Nanobody variants against a bacterial monooxygenase

The target is a bacterial monooxygenase, or possibly one domain of it: MSTPAISADSKVAMVLMKSEEADATIDVLQVDQPDVKIVDRGPYWYLEHPSEIRVDMARVSQEMGGKDITIGQWLVVMTTFVGRAETDDNSFRVTSEMLELNDPVPAAAS

The starting binder is a nanobody of 116 residues: QLQLVESGGGLVQAGGSMRLSCAASGTIANYAMGWHRQAPGKQRELVAKIYNTKIDYDDSVKGRFTISRDNTKNTVYLQMNSLKVEDTAVYYCAAENLIREDYVYWGQGTQVTVSS

Folding the sequences together gives this model.
């Protein structure tokens, strides 16, 4: 039985350059989505999850002591992502729905 | 498959300036781009690396070298000023994938020789 399936191995990912905004985002996600994998890569945070990552600007602002942050300002530190991105005035969400960004070729053998 | 080709190297007198270029065969937007160098008998060392909003320099080149990138041309540059004999090395361009950390591409290198 050969069925082309949407890959269950698909994941979403996000890269945030370290900054007050990014660090606050990490703190928010540790509460709001504790199952997001967070990796410290030195100058940036790498985040991944099997299905979605959501960032609410009001929550980030709260973690920054109430400093206003717009989605536009936040997007400056969000360098790149894997998945389907959805934004509105106050939030950014990346999901695995309809992902065609699977890497079909494994990393080259050494 | 990202291919990187360095250019701009050559011979320069101490105190002089030189600009290196690294042309990529595809988009570099999802990469941290960097310059490394290897002097004879030494280990390859990071010179400069540019991310989206951060730039890192080795302490030995701060204030003298400037890395920059033009994503529309898929090119990264290293402007080298106040060159010293100690800057003599083969300079390599590198592209590090920000998502898949184990994907690093290297150029073949360009020789920079600084004469006293």
């Amino acid at each position: 039985m050969s069925t082309p399936a949407i890959s269950a191995d698909s994941k979403v990912a996000m890269v945030l350059m370290k900054s007050e905004e990014a660090d606050a985002t990490i703190d928010v996600l540790q509460v709001d989505q504790p199952d997001v994998k967070i990796v410290d890569r030195g100058p940036y945070w790498y985040l991944e999850h099997p299905s979605e990552i959501r960032v609410d600007m009001a929550r980030v602002s709260q973690e920054m002591g109430g400093k206003d942050i717009t989605i536009g300002q936040w997007l400056v530190v969000m360098t790149t992502f894997v998945g389907r991105a959805e934004t509105d005035d106050n939030s950014f969400r990346v999901t695995s729905e309809m992902l065609e960004l699977n890497d079909p070729v494994p990393a080259a053998a050494s | 498959q990202l291919q990187l080709v360095e250019s701009g190297g050559g011979l320069v007198q101490a105190g002089g300036s030189m600009r290196l270029s690294c042309a990529a065969s595809g988009t570099i937007a999802n990469y941290a781009m960097g310059w490394h160098r290897q002097a004879p008998g030494k280990q390859r060392e990071l010179v400069a690396k540019i991310y989206n909003t951060k730039i890192d320099y080795d302490d030995s080149v701060k204030g003298r070298f400037t890395i920059s990138r033009d994503n529309t041309k898929n090119t990264v540059y290293l402007q080298m000023n106040s060159l010293k004999v100690e800057d003599t090395a083969v300079y390599y361009c590198a592209a590090e994938n920000l998502i898949r950390e184990d994907y690093v591409y290297w150029g073949q290198g360009t020789q920079v020789t600084v004469s006293s």

The site on the target combines strand residues, including Met17, Tyr44, Tyr46, Thr79, Thr80 and Val82, with a loop that carries Arg41, Gly42 and Pro43. At the start, the binder's CDR1 loop reaches Thr80, its CDR2 lies around Met17, Pro43 and Thr79, and its CDR3 meets Arg41, both tyrosines and Val82.

All structures and changes in binding are computed predictions, and none has been checked by experiment. Residues are numbered sequentially along each chain, without an antibody scheme. Each candidate is made from the baseline, the best binder so far, and its edits carry forward only if it scores above that baseline.

1. What happens when Y51R in CDR2 is paired with Y103I in CDR3? The candidate scores below the baseline. Tyr51 lies against the target's Met17, Pro43 and Tyr44, while Tyr103 has no lasting contact. The variant cannot be placed reliably. A charged arginine may suit that largely nonpolar patch less than a ring does, though either edit could be responsible.

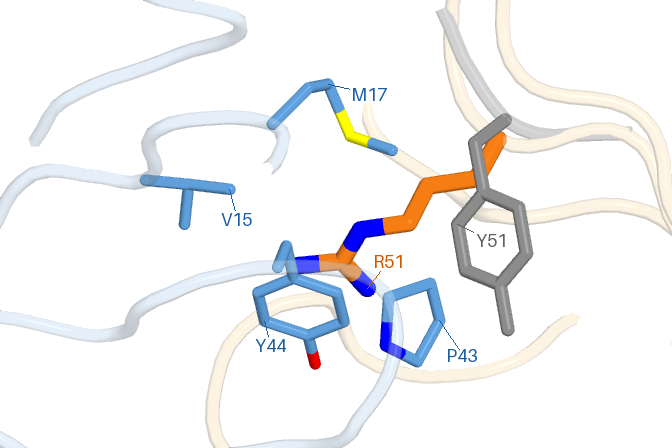
Y51R on the earlier pose, with the old side chain gray, the new one orange, and target Val15, Met17, Pro43 and Tyr44 blue. Only one of the repeated predictions is pictured each time, with dashes for its possible hydrogen bonds; a bond that most other predictions lack is treated as absent in the text.

2. How does E101Y in CDR3 fare? It scores below the baseline. Glu101 rests against the target's Arg41 and forms a salt bridge with it. A neutral tyrosine cannot keep that charge pairing, which may matter in this pose, but its own contacts are uncertain.

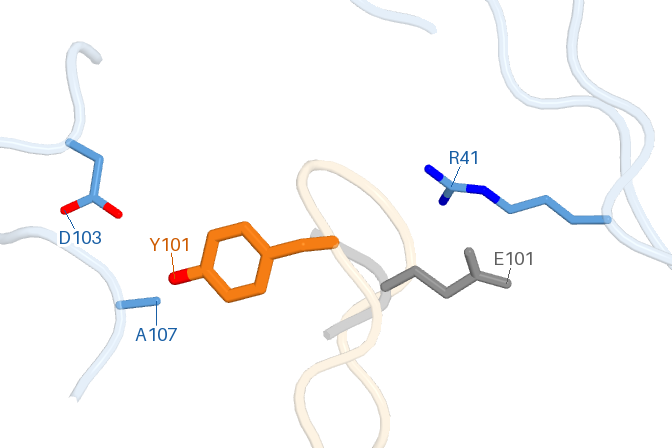
E101Y on the earlier pose, near target Arg41, Asp103 and Ala107.

3. What if N30Q in CDR1 accompanies E101Y? This pair also scores below the baseline. Asn30 hydrogen-bonds to the target's Thr80, and glutamine carries the same amide one carbon farther out. No dependable structure shows whether the bond survives, and E101Y already lowers the score alone, so the effect of N30Q is unclear.

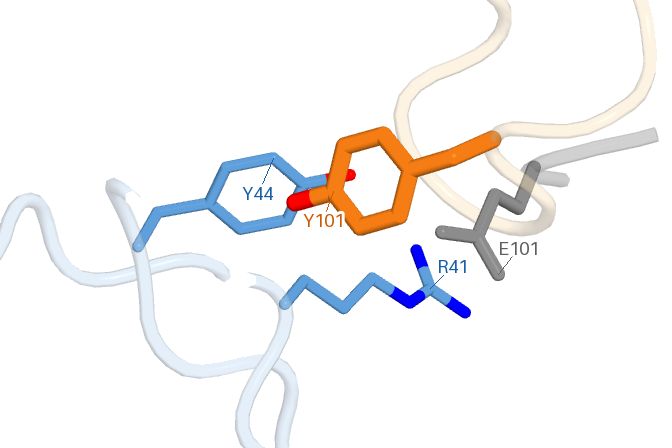
E101Y overlaid on the earlier pose, beside target Arg41 and Tyr44.

4. Where do K54D in CDR2 and D102F in CDR3 leave the design? It scores below the baseline. Lys54 leans on the target's Met17, whereas Asp102 has no stable partner. A short, charged aspartate may cover methionine less well than lysine's long carbon chain, but the binding geometry is unresolved and neither edit is tested alone.

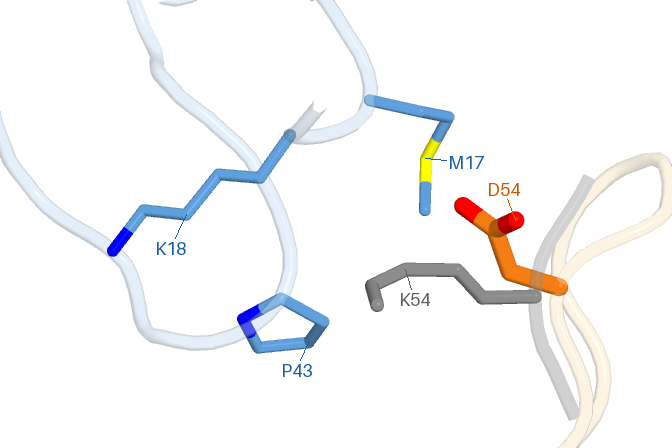
K54D on the earlier pose, with target Met17, Lys18 and Pro43.

5. What comes of I55T in CDR2 together with L98P in CDR3? The candidate scores far above the baseline, and both edits are kept. Leu98 touches the target's Tyr44 and makes backbone hydrogen bonds to Arg41 and Tyr44. Pro98 gives up the bond to Tyr44, keeps the rest and adds target Val15. Thr55 only grazes target Pro43, where Ile55 has no lasting contact.

The whole binder also shifts. Its Ala32 now meets target Tyr44, and its Lys49 touches target Pro43 and bonds to the Arg41 backbone. Binder residues Tyr51, Asn52 and Thr53 leave target Met17, Thr79 and Val76, respectively. Proline may stiffen CDR3 in a shape that favors this arrangement, although the gain belongs to the pair.

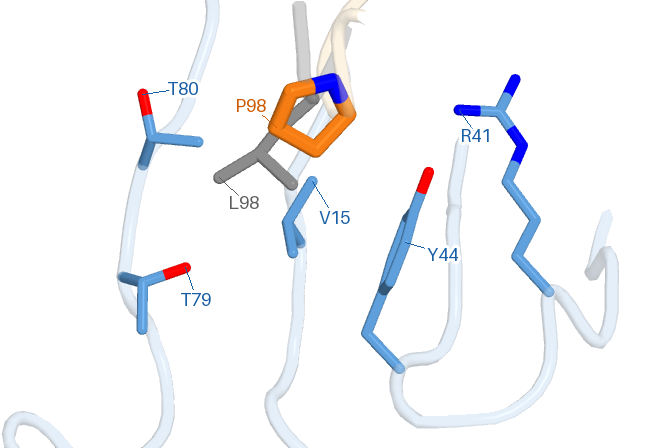
L98P among target Val15, Arg41, Tyr44, Thr79 and Thr80.

6. What does P98T do? It scores far below the new baseline. Pro98 fits against the target's Val15 and Tyr44, and the threonine variant has no trustworthy placement. This single edit shows that proline matters here, probably because its ring both restrains the backbone and supplies a compact nonpolar surface.

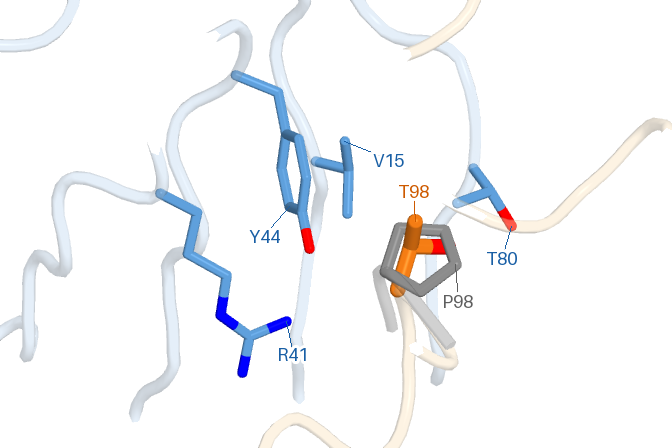
P98T on the earlier pose, facing target Val15, Arg41, Tyr44 and Thr80.

7. How do Y51L and E101V compare with the baseline? Together they score below it. Tyr51 now touches the target's Val15, Pro43, Tyr44 and Thr79 and hydrogen-bonds to Thr79, while Leu51 reaches only Met17 and Tyr44. Val101 trades glutamate's salt bridge to target Lys37 and backbone bond to Arg41 for packing against Arg41 and Tyr46. Losing tyrosine's broad ring and hydroxyl is a plausible cause, though it is not isolated.

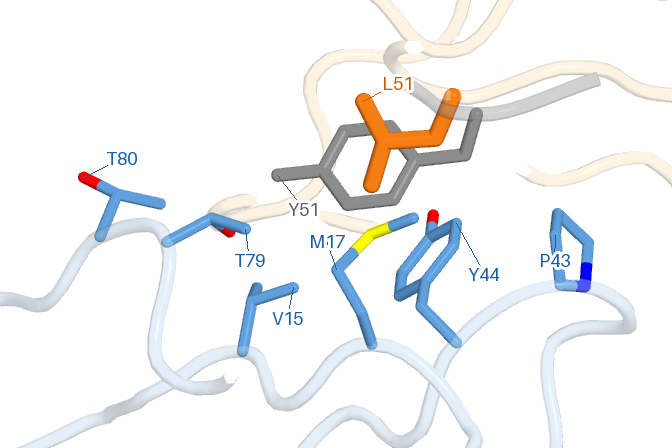
Y51L with target Val15, Met17, Pro43, Tyr44 and Thr79.

8. What is the effect of N97S in CDR3? The candidate scores about level with the baseline, so Asn97 stays. Asparagine and serine both merely brush the target's Arg41 and Tyr44, which suggests that neither contributes much. A salt bridge appears between binder Glu101 and target Arg41 without a clear benefit.

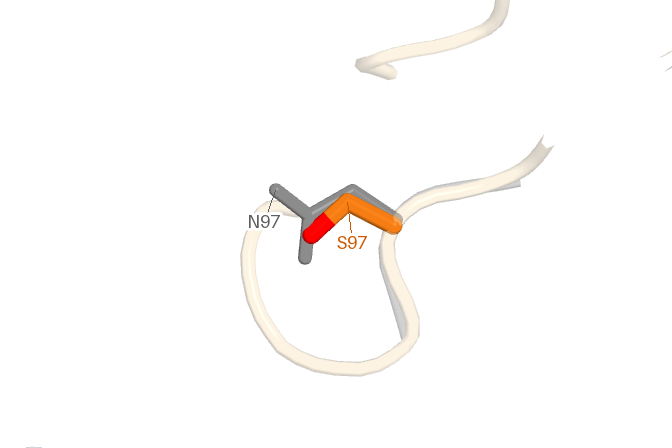
N97S, with no target residue close enough to be drawn.

9. What follows from E96F and P98W in CDR3? The score falls far below the baseline. Glu96 hydrogen-bonds to the target's Tyr44, and Pro98 sits against the same ring. Phenylalanine's side chain cannot make that bond, and tryptophan may be too bulky for proline's place. Without a reliable complex, both explanations remain inferences.

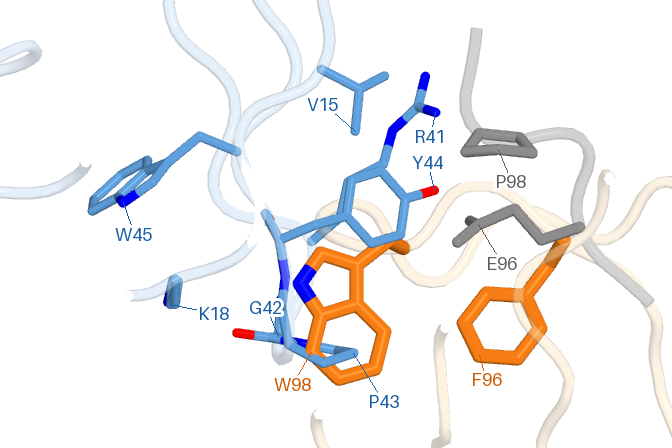
P98W and E96F on the earlier pose, around target Val15, Arg41, Pro43 and Tyr44.

10. How does the design respond to Y51S with P98I? It scores far below the baseline. Tyr51 and Pro98 both cover the target's Val15 and Tyr44, and where their replacements would sit is uncertain. Serine is probably too short to span tyrosine's patch, while isoleucine is nonpolar but lacks proline's backbone constraint.

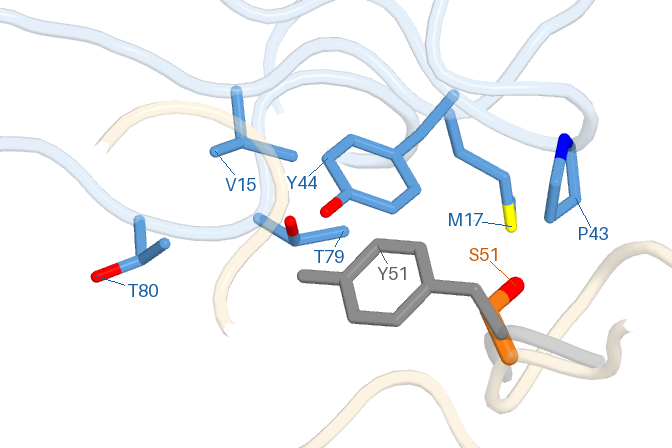
Y51S on the earlier pose, near target Val15, Pro43, Tyr44 and Thr79.

11. What about R100K and E101W in CDR3? They score roughly even with the baseline and are not kept. Backbone bonds from binder positions 98, 100 and 101 to the target's Arg41 disappear, as does the salt bridge to Lys37, and Lys100 finds no steady partner. Trp101 instead lies against target Val39, Arg41 and Tyr46, so added packing may offset the lost polar contacts.

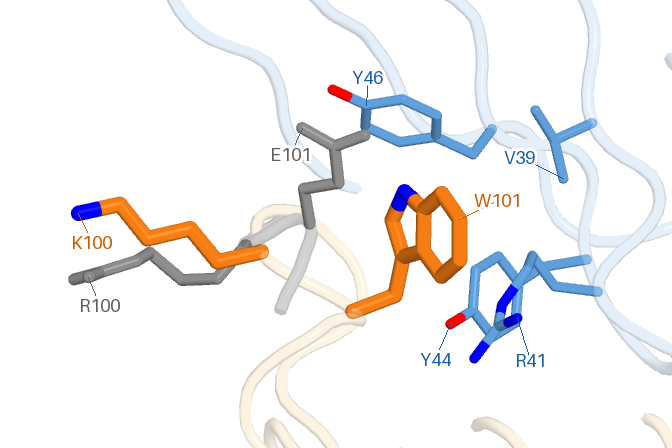
E101W and R100K, with the old binder laid onto the new pose, by target Val39, Arg41 and Tyr46.

12. Where does a candidate with Y51Q and N52M in CDR2 land? It scores far below the baseline. Tyr51 spans the target's Val15, Pro43, Tyr44 and Thr79, and binder Asn52 touches target Met17. The new contacts cannot be assigned with confidence. Glutamine can hydrogen-bond but has no aromatic face, a possible cause that cannot be separated here from the methionine edit.

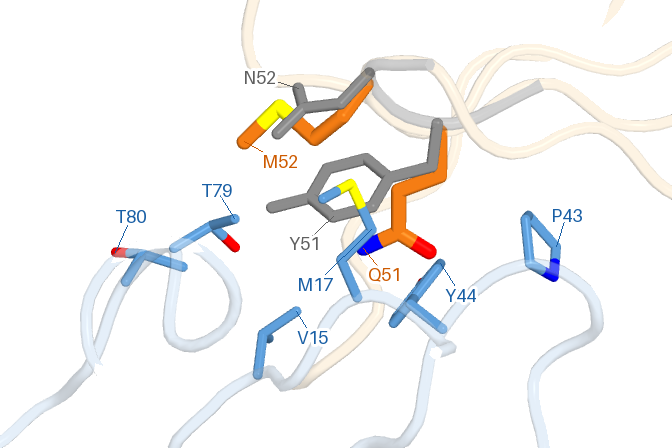
Y51Q and N52M on the earlier pose, with target Met17, Pro43, Tyr44 and Thr79.

13. How does D56Y in CDR2 perform? It scores about the same as the baseline, and Asp56 remains. Aspartate touches the target's Gly42, and tyrosine extends that contact to Pro43, while binder Glu101 gains target Tyr46. The extra contact brings no evident gain in predicted binding.

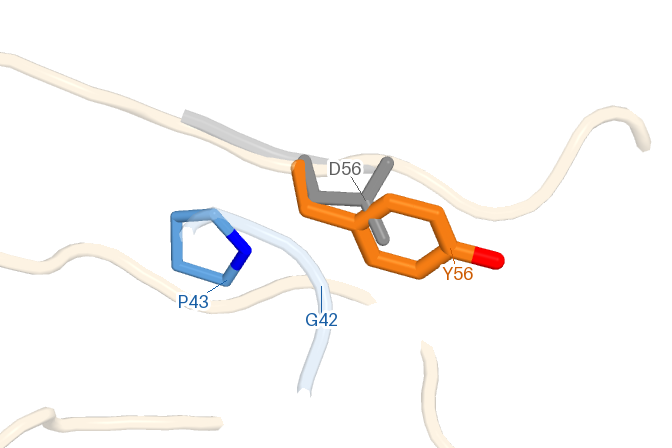
D56Y beside target Gly42 and Pro43.

14. What results from K54N in CDR2? The candidate scores above the baseline and replaces it. Asn54 keeps lysine's contacts with the target's Met17 and Pro43 and adds hydrogen bonds to the backbone of Lys18 and Pro43. Binder Tyr51 also regains target Met17. A short amide that can both donate and accept hydrogen bonds seems well matched to this exposed backbone.

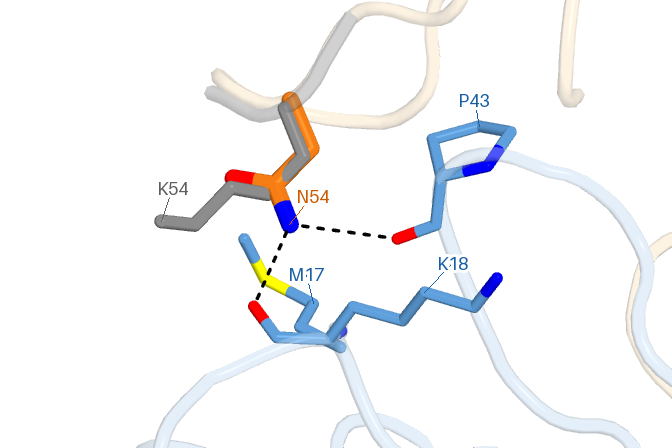
K54N next to target Met17, Lys18 and Pro43.

15. What do I99L and E101P in CDR3 do together? They score on a par with the baseline, which stands. Ile99 contacts the target's Ala13, Met14, Thr80, Phe81 and Val82, and leucine retains only the last three. Pro101 rests on target Arg41 and Tyr46, giving up glutamate's salt bridges to Lys11 and Lys37. Backbone bonds to Arg41 are lost too, while binder Pro98 gains target Val15. These changes may roughly cancel.

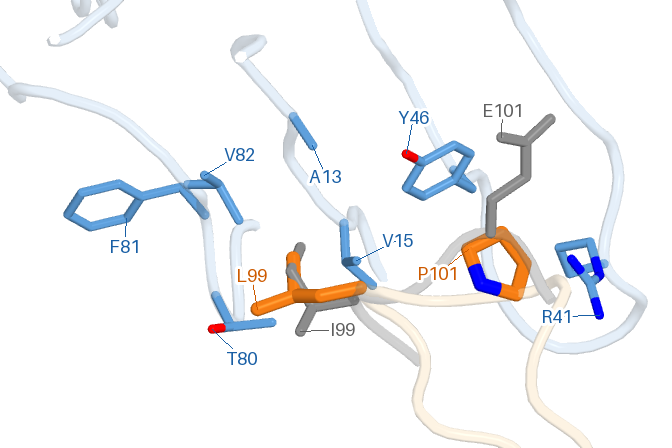
I99L and E101P among target Ala13, Arg41, Tyr46, Phe81 and Val82.

16. How does N97Y combined with P98I turn out? It scores below the baseline. Tyr97 makes a backbone bond to the target's Arg41, which asparagine only skims. Ile98 keeps proline's contacts with target Arg41 and Tyr44 and adds Thr80, and binder Glu96 gains a salt bridge to Arg41. These contacts do not explain the drop, which might reflect the loss of proline's rigidity.

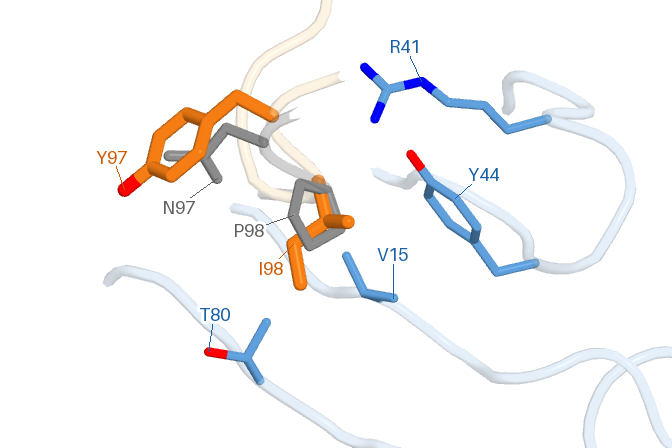
P98I and N97Y with target Val15, Arg41, Tyr44 and Thr80.

17. What happens with Y51I and E96F? The pair scores far below the baseline. Tyr51 hydrogen-bonds to the target's Thr79, and Glu96 to the target's Tyr44. Neither new side chain can form such a bond, and no convincing pose emerges. Nonpolar bulk alone appears insufficient at one or both positions.

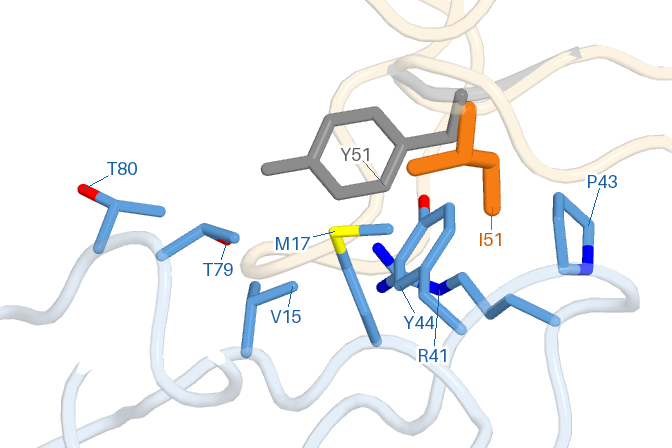
Y51I on the earlier pose, near target Val15, Met17, Tyr44 and Thr79.

18. Where does E101H place the design? Its score is far below the baseline. Glu101 pairs with the target's Lys11 and Lys37 and makes a backbone bond to Arg41, although it also lies near the like-charged target Glu48. Histidine's placement is unresolved. Lost salt bridges cannot be the whole explanation, since the candidates with tryptophan or proline here lack them and hold level.

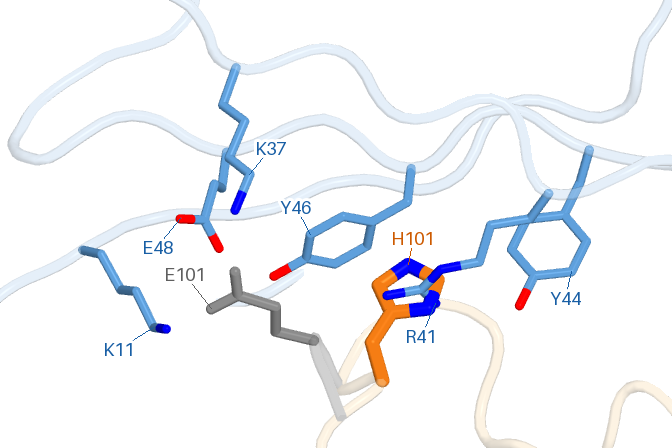
E101H on the earlier pose, among target Lys11, Lys37, Arg41 and Glu48.

19. How does N52M fare alongside E101V? The candidate scores above the baseline, and both edits are kept. Met52 holds asparagine's contact with the target's Met17 and also reaches Thr79. Val101 settles against target Arg41 and Tyr46, giving up the lysine salt bridges but removing the like charge near Glu48. Backbone bonds from CDR3 to Arg41 are lost, while binder Glu96 forms a salt bridge with it and Pro98 gains target Val15.

Better nonpolar packing may explain the gain, but neither edit can be credited alone. Each also appears in a lower-scoring candidate that replaces Tyr51, which points to the tyrosine's loss as the likely problem there.

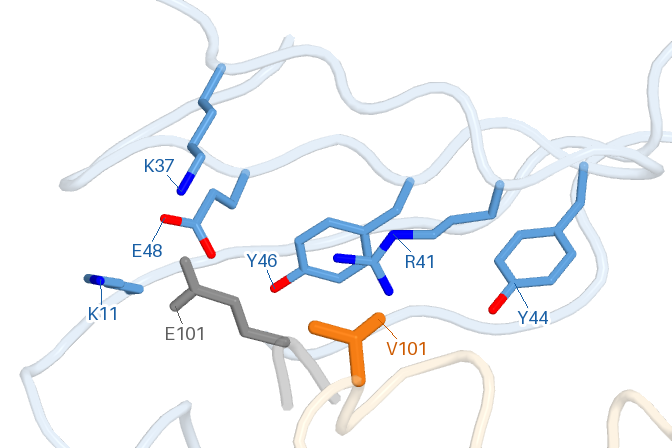
E101V with target Lys11, Lys37, Arg41, Tyr46 and Glu48.

The best design overall carries N52M, K54N, I55T, L98P and E101V, and it scores far above the start with a confidently predicted interface: QLQLVESGGGLVQAGGSMRLSCAASGTIANYAMGWHRQAPGKQRELVAKIYMTNTDYDDSVKGRFTISRDNTKNTVYLQMNSLKVEDTAVYYCAAENPIRVDYVYWGQGTQVTVSS

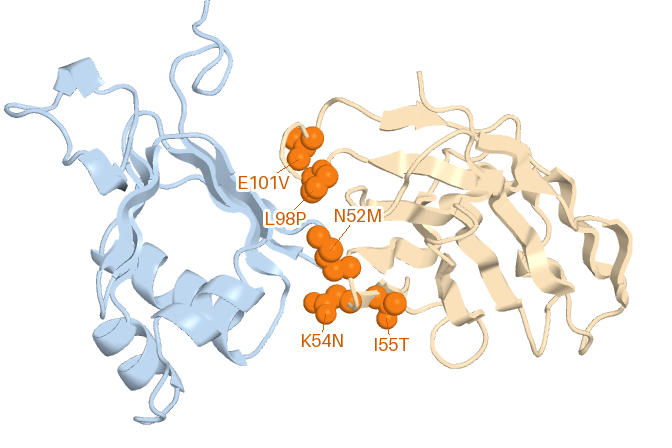
The whole final complex, with the target pale blue, the binder pale orange and side chains that differ from the start as orange spheres.

The predictions favor a binder that covers the target's Val15, Met17, Pro43 and Tyr44 with well-fitted nonpolar surface and places hydrogen bonds around it. In CDR2, that means tyrosine at 51, which spans the patch and bonds to target Thr79, and a short amide at 54 for the target's backbone. Methionine fits at 52, while binder Lys49 and Asp56 hold the target's Arg41 to Pro43 loop.

In CDR3, the predictions favor a compact, rigid proline at 98. The best design also has glutamate at 96 to engage target Arg41 and Tyr44, and a branched nonpolar residue at 99 against target Thr80 to Val82. Position 101 can use either charge pairing or packing on target Arg41 and Tyr46, with valine favored when Met52 accompanies it.

The edits to avoid are threonine at 98, histidine at 101 and, at least in the starting pose, tyrosine at 101. Every candidate that replaces Tyr51, Glu96 or Pro98 scores below its baseline, though most carry a second edit. Extra contact alone, as with tyrosine at 56, is no assurance of stronger predicted binding.